# Sequence variants of a minibinder against an Aquimarina PH domain protein

The target was a Pleckstrin Homology (PH) domain-containing protein from Aquimarina.

Target sequence: MLVNNLHNDPDLKESVTTLLGKPFTLQDRLKISGAISPKITITDSSLQIRNLLVLDTHTKTCTITLRPKGILLNFQVQLQSYHLVIPFYKLKVYKGRAEEYSIYMDHHFIKIKAPKEAMNIHNYFKKLIALKADSHPKTIDDLY

Starting binder sequence: SDEALLAFSETEKYLTDPKVLSALKFVQEAAKIEQGGGGEIAERLAEDIEYDQKVDNSMALMVSSLDKYYKKHGIKKDILSQ

Modelled complex:
């Protein structure tokens, strides 16, 4: 789900909380060594996101916020805040050959630059993948 | 919230670098805002990406500094299990 103006929309906040869980507390963030990613350069994206990003002339960056049941992928266009709301059951993350990570949810994707030496980015994605794996309960699909 | 504040206060005696002590103070203020649930300003800060990044970075600096202190002095403690 791609959304705008999340901070000023109570109904939208409630929907995001239902999908992703509540924001981590400070104690939780300490245990997971932080919830917010560094600023990461966007190298490619799906059509709807690309159509937003081309409205600015600046280098395009995003951040990721960890939630108990998923992530927010955050970016800004013309001083407007946009968020890709990705529950873990829809999240797919791939590490590419060209020093790159790709993030997929439904028809949306974002590709980001992760130079070999950028250990802060690689360590963050390790943590994200681990959190996704640990958040997966035994599902009815696993039992049936 | 109260448990996080207590844990950081108990480590203060090991942290002498002014930058690290400033990070501790900032995290203590963030914990008070979280605990108080307070007002329009608190809600805006809690959802500010740059503010949240600063909170995370400050906590990481505190943990890293204490881990370095333990290693330098041969102390075998896990900071996050305290």
């Amino acid at each position: 789900m791609l959304v705008n103006n999340l901070h000023n929309d109570p109904d939208l906040k409630e929907s995001v909380t239902t999908l992703l869980g509540k924001p981590f507390t400070l104690q939780d963030r300490l245990k997971i060594s932080g919830a917010i990613s560094p600023k990461i350069t966007i190298t490619d994206s799906s059509l709807q996101i690309r159509n937003l990003l081309v409205l600015d002339t600046h280098t395009k960056t995003c951040t990721i916020t960890l939630r108990p049941k998923g992530i927010l992928l955050n970016f800004q266009v013309q001083l407007q805040s946009y968020h890709l709301v990705i529950p873990f059951y829809k999240l797919k993350v791939y590490k590419g050959r060209a020093e790159e990570y790709s993030i997929y949810m439904d028809h949306h994707f974002i590709k980001i630059k992760a130079p070999k030496e950028a250990m802060n980015i690689h360590n963050y994605f390790k943590k994200l993948i681990a959190l996704k794996a640990d958040s997966h309960p035994k599902t009815i699909d696993d039992l049936y | 919230s109260d448990e996080a504040l207590l844990a950081f206060s108990e480590t203060e005696k090991y942290l002498t670098d002014p930058k690290v002590l400033s990070a501790l103070k900032f995290v203590q203020e963030a914990a008070k805002i979280e605990q108080g649930g307070g007002g329009e300003i608190a809600e805006r800060l809690a959802e500010d990406i740059e503010y949240d990044q600063k909170v995370d970075n400050s906590m990481a600096l505190m943990v890293s500094s204490l881990d370095k202190y333990y290693k330098k002095h041969g102390i075998k403690k896990d900071i996050l299990s305290q």

All structures and effects on binding described here were computed, and none was measured.

## E34S and D56A

The first variant combined E34S in binder helix 2 with D56A in helix 4, and predicted binding was greatly reduced. In the starting design, its parent, E34 lay against target T25 and L26 and hydrogen-bonded to the L26 backbone. Binder D56 formed a salt bridge with target R29 and hydrogen bonds to the backbone of A35 and I36. Serine probably lacked the reach and alanine the chemistry to replace them, although the variant could not be placed reliably on the target.

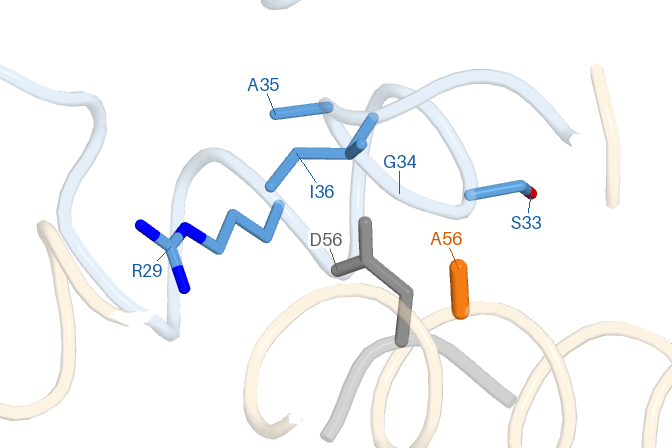
Binder mutation D56A, with the old side chain in gray, the new one in orange and target R29, S33, G34, A35 and I36 in blue. Throughout, dashed lines are the polar contacts of just the one model drawn; the text follows the consensus of the predictions, so the two can differ.

## E47L and D56T

Pairing E47L in helix 3 with D56T reduced predicted binding. The parent's E47 contacted target H7 and made a salt bridge with K13, so this variant removed the acidic partners of both target K13 and R29. Its binding mode was uncertain, and the cost could not be divided between the mutations.

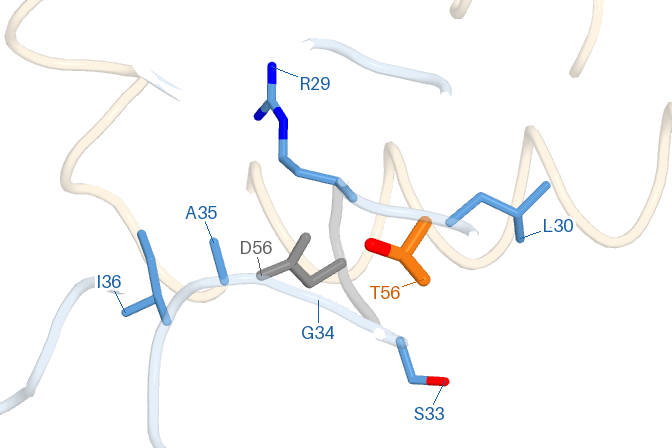
Binder D56T beside target R29, G34, A35 and I36.

## E3T and Q53L

A variant carrying E3T in helix 1 and Q53L in helix 4 came out far behind in the prediction. Binder E3 had only grazed target Q27, whereas Q53 rested on target I36 and hydrogen-bonded to the S37 backbone. A leucine side chain cannot make that bond, which offered a possible explanation, but there was no dependable model of the complex to check it against.

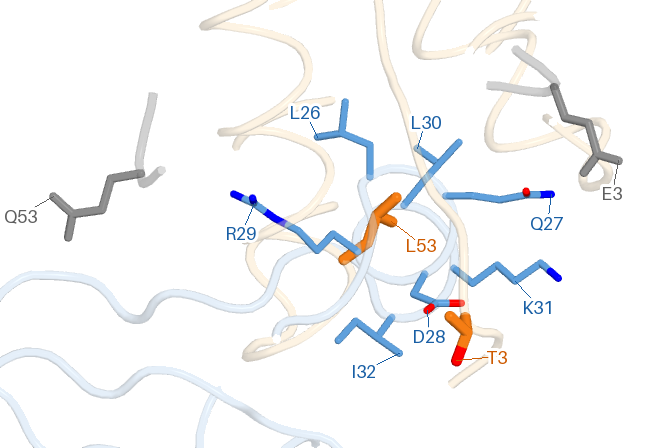
The Q53L and E3T variant laid onto the parent's pose, with target residues L26 through I32.

## V55R

On its own, V55R in helix 4 was predicted to destabilize the complex severely. The parent's valine sat against target R29. No clear pose emerged, but arginine would have brought bulk and positive charge next to the target's own arginine, making crowding or repulsion a likely cause.

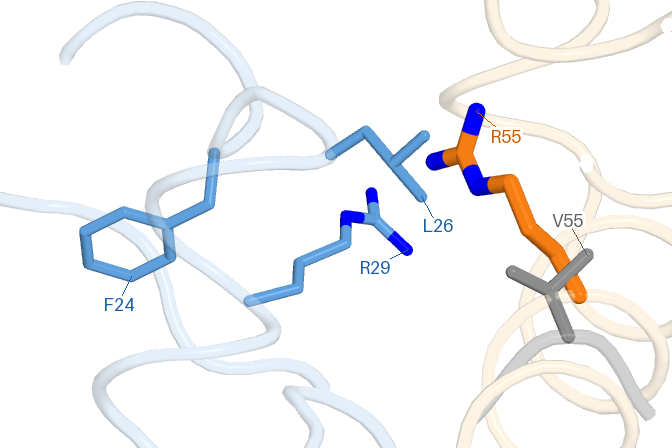
Binder V55R with target F24, L26 and R29.

## A30W and Q53I

Predicted binding was reduced when A30W in helix 2 accompanied Q53I. Binder A30 had been at the fringe of target L26, and where the much larger tryptophan went was unresolved. Isoleucine, like leucine before it, could not reproduce the glutamine's hydrogen bond to target S37, a loss that may have contributed both times.

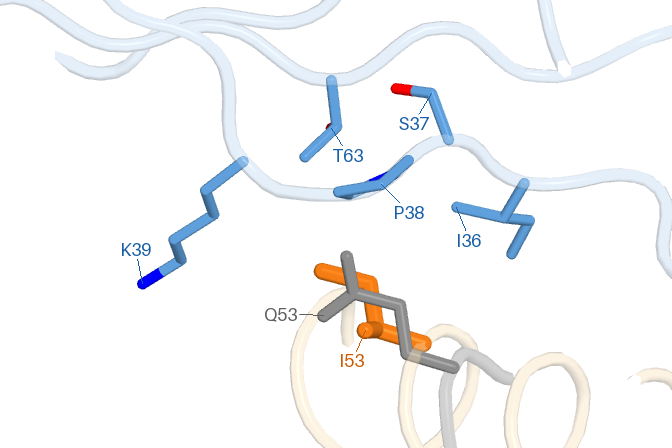
Binder Q53I near target I36, S37, P38, K39 and T63.

## E47Q and D56Q

Together, E47Q and D56Q sharply reduced predicted binding. Glutamine can form hydrogen bonds but has no charge, so the salt bridges to target K13 and R29 were no longer possible. The pose was poorly defined, but the result suggested that polarity alone was insufficient at one or both sites.

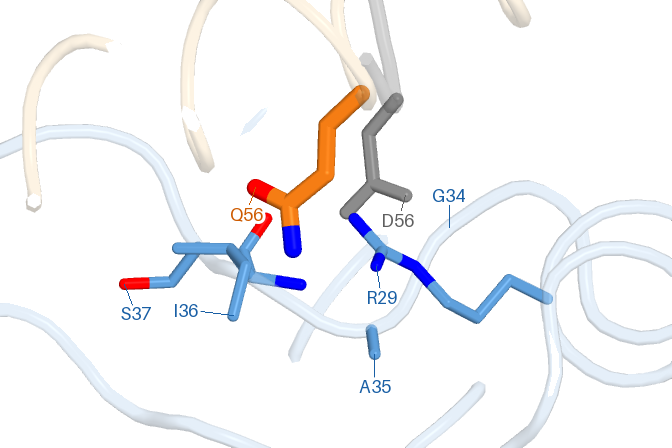
Binder D56Q, laid onto the parent's pose, with target R29 and G34 through S37.

## E47A and V55F

The combination of E47A and V55F fell far behind in the prediction. Alanine gave up the charge pair with target K13, and phenylalanine introduced a large ring where valine had met target R29. As with V55R, crowding was plausible, though no trustworthy structure showed it.

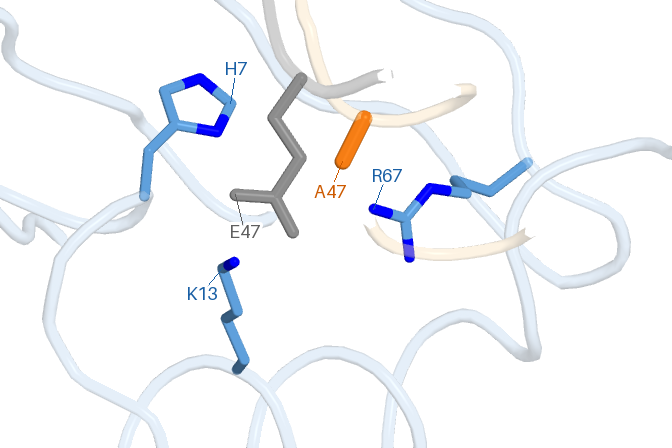
Binder E47A with target H7, K13 and R67.

## E47W

The single mutation E47W improved predicted binding. The glutamate's salt bridge with target K13 and its contacts with H7 disappeared, and tryptophan instead lay against target L6, K13, V16 and R67.

Lysine and arginine carry long hydrocarbon stems beneath their charged tips, and alongside leucine and valine these can form a good surface for an aromatic ring. Covering that surface was apparently worth more than the charge pair. This variant became the parent.

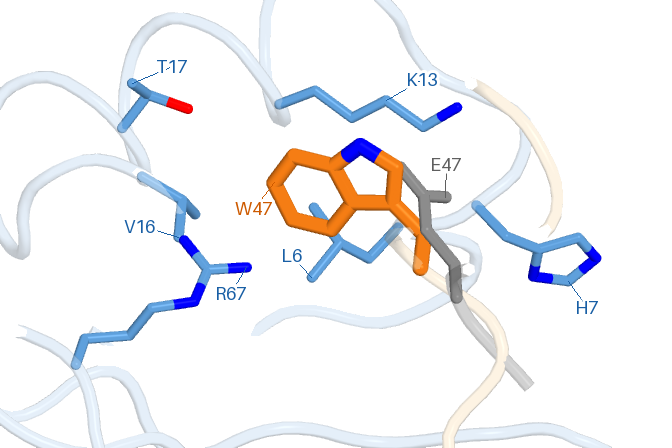
Binder E47W among target L6, H7, K13, V16, T17 and R67.

## A30E

Introducing A30E into the new parent was predicted to destabilize the complex. Like alanine, glutamate made only marginal contact with target L26. Elsewhere, binder D52 and V55 lost close packing with target R29 and binder W47 lost target R67, while new contacts formed with target P23 and I36. Those indirect changes may have mattered, since the contacts at position 30 did not explain the result.

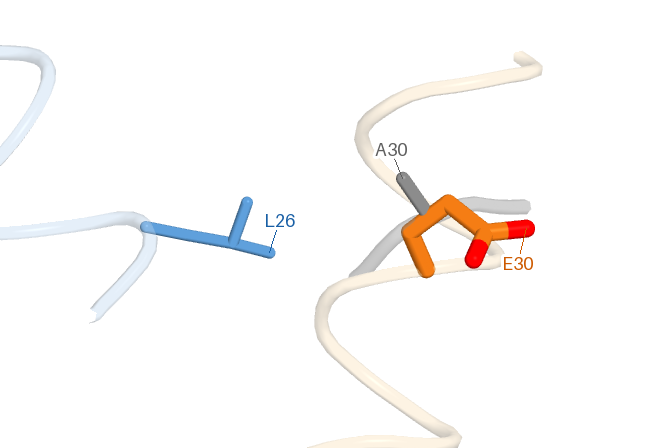
Binder A30E beside target L26.

## E34D and W47L

With E34D and W47L, predicted binding was greatly reduced. Aspartate kept the charge of binder E34 but shortened its reach toward the target L26 backbone. Leucine remained hydrophobic but offered much less surface than tryptophan to the patch around target L6 and V16. Either change could have been responsible, and the variant had no well-defined placement.

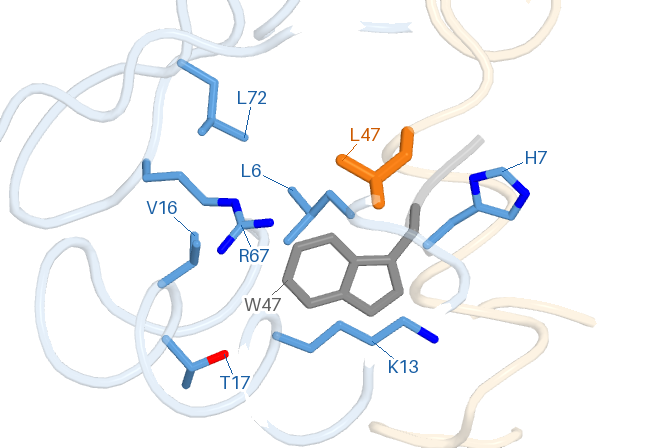
Binder W47L facing target L6, K13, V16, R67 and L72.

## D52I

The helix 4 mutation D52I left predicted binding essentially unchanged. Isoleucine stayed against target R29 and I36 but lacked the salt bridge and backbone hydrogen bond that D52 had made with R29. Added nonpolar contact may have offset those losses, and the charge here appeared dispensable. The mutation was not carried forward.

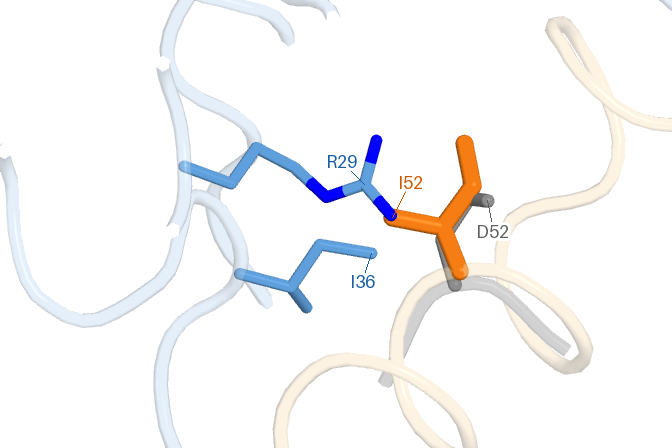
Binder D52I with target R29 and I36.

## E34K and D56A

Combining E34K with D56A was predicted to destabilize the complex strongly. Lysine reversed the charge beside target T25 and L26, and alanine again removed the carboxylate that linked target R29 to the A35 and I36 backbone. Even with W47 present in the binder, no reliable pose was obtained.

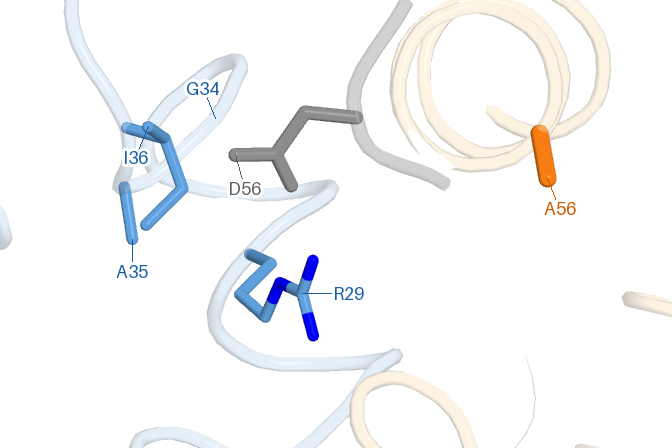
Binder D56A, laid onto the parent's pose, with target R29, G34, A35 and I36.

## A4M and A31Y

The variant with A4M in helix 1 and A31Y in helix 2 came out ahead in the prediction. Neither alanine had engaged the target much, but methionine reached target L30 and tyrosine settled against target L26. Binder V27 also met that L26, while binder L80 lost its contact with target L30.

The larger side chains probably covered these leucines of the target helix more fully, though their separate contributions were unknown. Both mutations joined E47W in the parent.

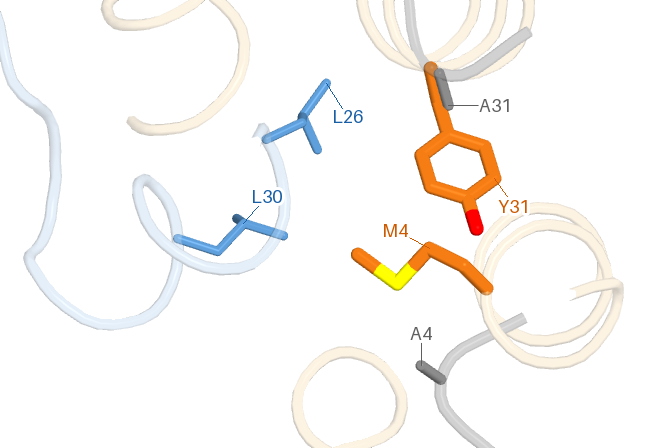
Binder A4M and A31Y with target L26 and L30, the old binder laid onto the new pose.

## E3L and D52N

Predicted binding was greatly improved by E3L together with D52N. Binder E3 had no persistent contact in the parent, whereas L3 nestled against target Q27, L30 and K31 and hydrogen-bonded through its backbone to Q27. Binder N52 exchanged the salt bridge to target R29 for a hydrogen bond, retaining the backbone bond and the packing with R29 and I36.

Among other adjustments, binder M4 reached target L26, binder V63 reached target L30, and binder W47 and V55 lost their contacts with target R67 and R29, respectively. Fuller coverage of the target helix was a plausible source of the gain, but neither mutation was tested alone. Both were carried forward.

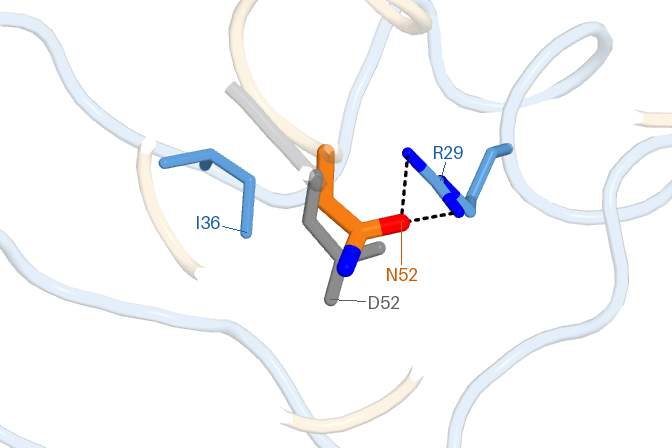
Binder D52N with target R29 and I36.

## Y31F and N52V

Making Y31F and N52V put the variant far behind its parent in the prediction. Phenylalanine touched target Q27 and L30 as well as L26, but valine kept only target I36 and lost every interaction with R29. Binder L3 also let go of target Q27 and L30. Because isoleucine had been tolerated at position 52 while still touching R29, lost hydrogen bonds alone seemed an incomplete explanation, and the wider repacking may have counted too.

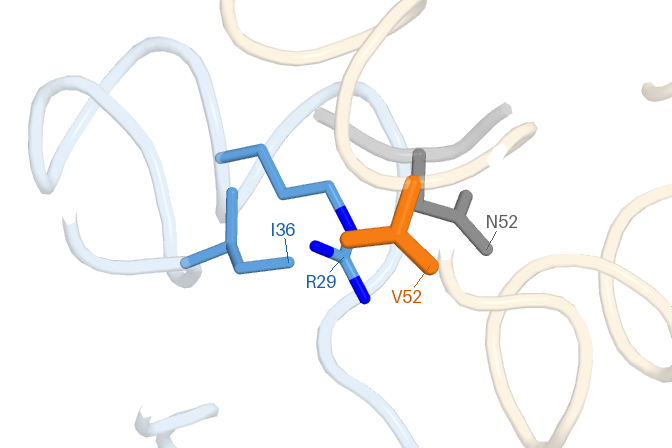
Binder N52V with target R29 and I36.

## M4Q and L80N

The pair M4Q and L80N, the latter in a loop near the binder's C terminus, reduced predicted binding. In this parent, M4 lay across target L26, Q27 and L30, and binder L80 was back against target L30. Glutamine made no lasting contact and asparagine only skimmed L30, consistent with polar amides being poor partners for a leucine surface.

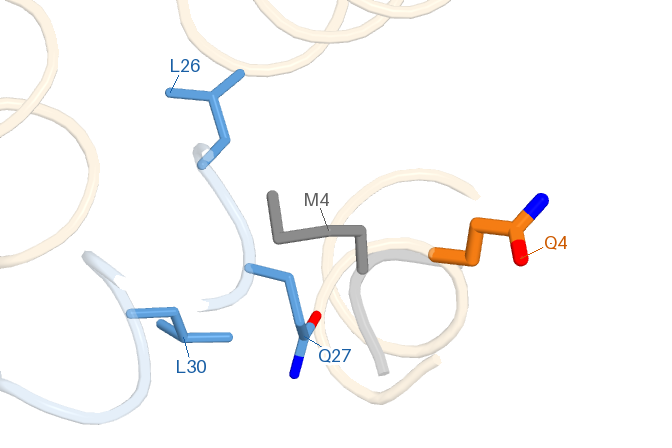
Binder M4Q with target L26, Q27 and L30.

## E43Q and D56Y

E43Q in helix 3 and D56Y were together predicted to destabilize the complex. Binder position 43 remained at the margin of target K13. Tyrosine lay against target R29, S33 and G34 and hydrogen-bonded to the S33 backbone, but the aspartate's salt bridge and bonds to A35 and I36 were gone. Binder L3 also lost target L30 and K31. The ring's new contacts apparently did not make up for these losses.

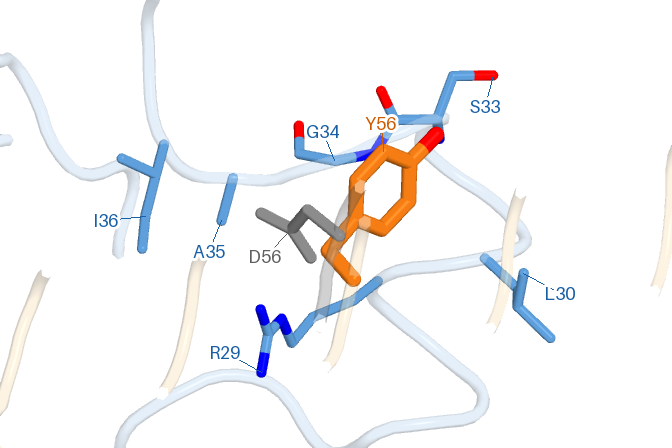
Binder D56Y beside target R29, L30 and S33 through I36.

## L3E and W47F

A variant bearing L3E and W47F came out behind in the prediction. The restored glutamate hydrogen-bonded to target Q27 and formed a salt bridge with K31, but did not cover L30. Phenylalanine kept target L6 and K13 and added H7, yet no longer reached V16. Each mutation thus gave up a hydrophobic contact, which may have outweighed the new polar ones.

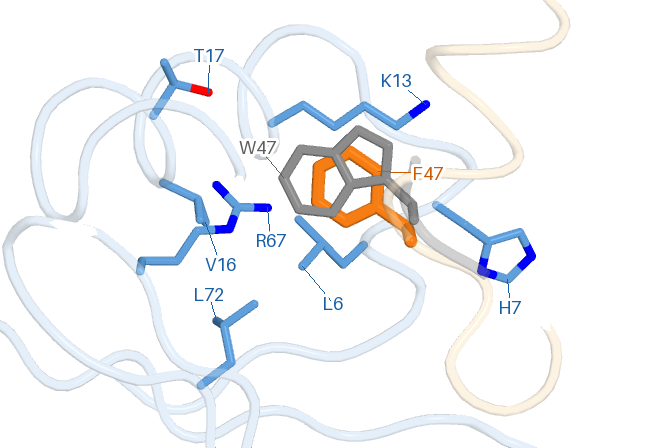
Binder W47F among target L6, H7, K13, V16 and R67.

## L3N and D56M

Predicted binding was sharply reduced with L3N and D56M. Asparagine merely brushed target Q27, leaving the leucine's other contacts unmade. Methionine lay along target R29, L30, S33 and G34 without the aspartate's salt bridge or hydrogen bonds. The binder shifted on the target and its M4 lost target L26 and L30, suggesting that one or both original residues had helped hold the pose. The parent was retained.

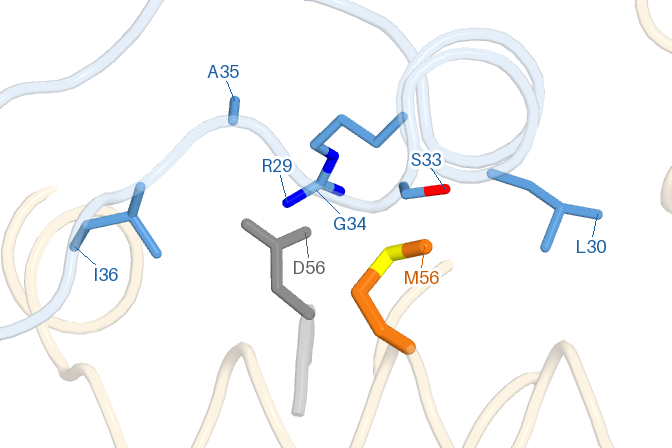
Binder D56M with target R29, L30 and S33 through I36.

## The final design

The best design overall was the E3L and D52N variant, which also carried A4M, A31Y and E47W. It came out far ahead of the starting design in the prediction, and its interface was modelled with confidence.

Final binder sequence: SDLMLLAFSETEKYLTDPKVLSALKFVQEAYKIEQGGGGEIAERLAWDIEYNQKVDNSMALMVSSLDKYYKKHGIKKDILSQ

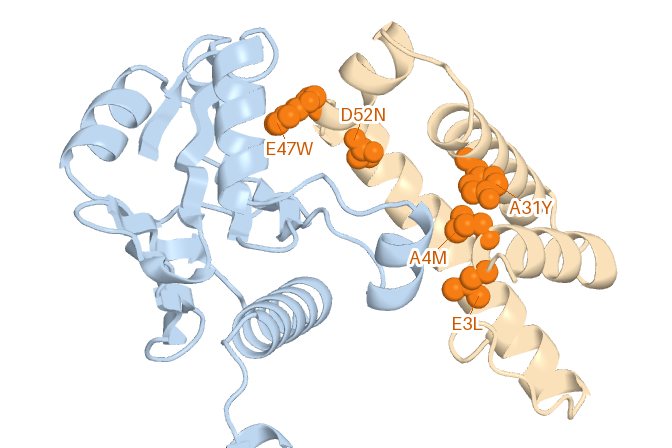
The whole final complex, with the target in pale blue, the binder in pale orange and the side chains that differ from the start as orange spheres.

## What this target wants from a binder

The predictions favored broad hydrophobic coverage of target L26 and L30, supplied by binder L3, M4, Y31, M59, V63 and L80. They also favored a large aromatic side chain at binder position 47, against target L6, K13 and V16. Tryptophan there was the only gain isolated by a single mutation.

Around target R29 and the following loop, the predictions favored specific polar groups. Binder D56 provided a short acid bridging R29 and the A35 and I36 backbone, and binder Q53 an amide for the target S37 backbone. Position 52 did not need a charge, and the favored designs kept it against both target R29 and I36. Elsewhere, binder E34 bonded to the target L26 backbone, and binder I49 lay against target T63 and N74.

The predictions argued against arginine at binder position 55 and glutamate at 30. Every variant that replaced E34, Q53 or D56, shrank W47, or made L3, M4 or L80 polar also fell behind, although those changes always came in pairs, so the case against each was less direct.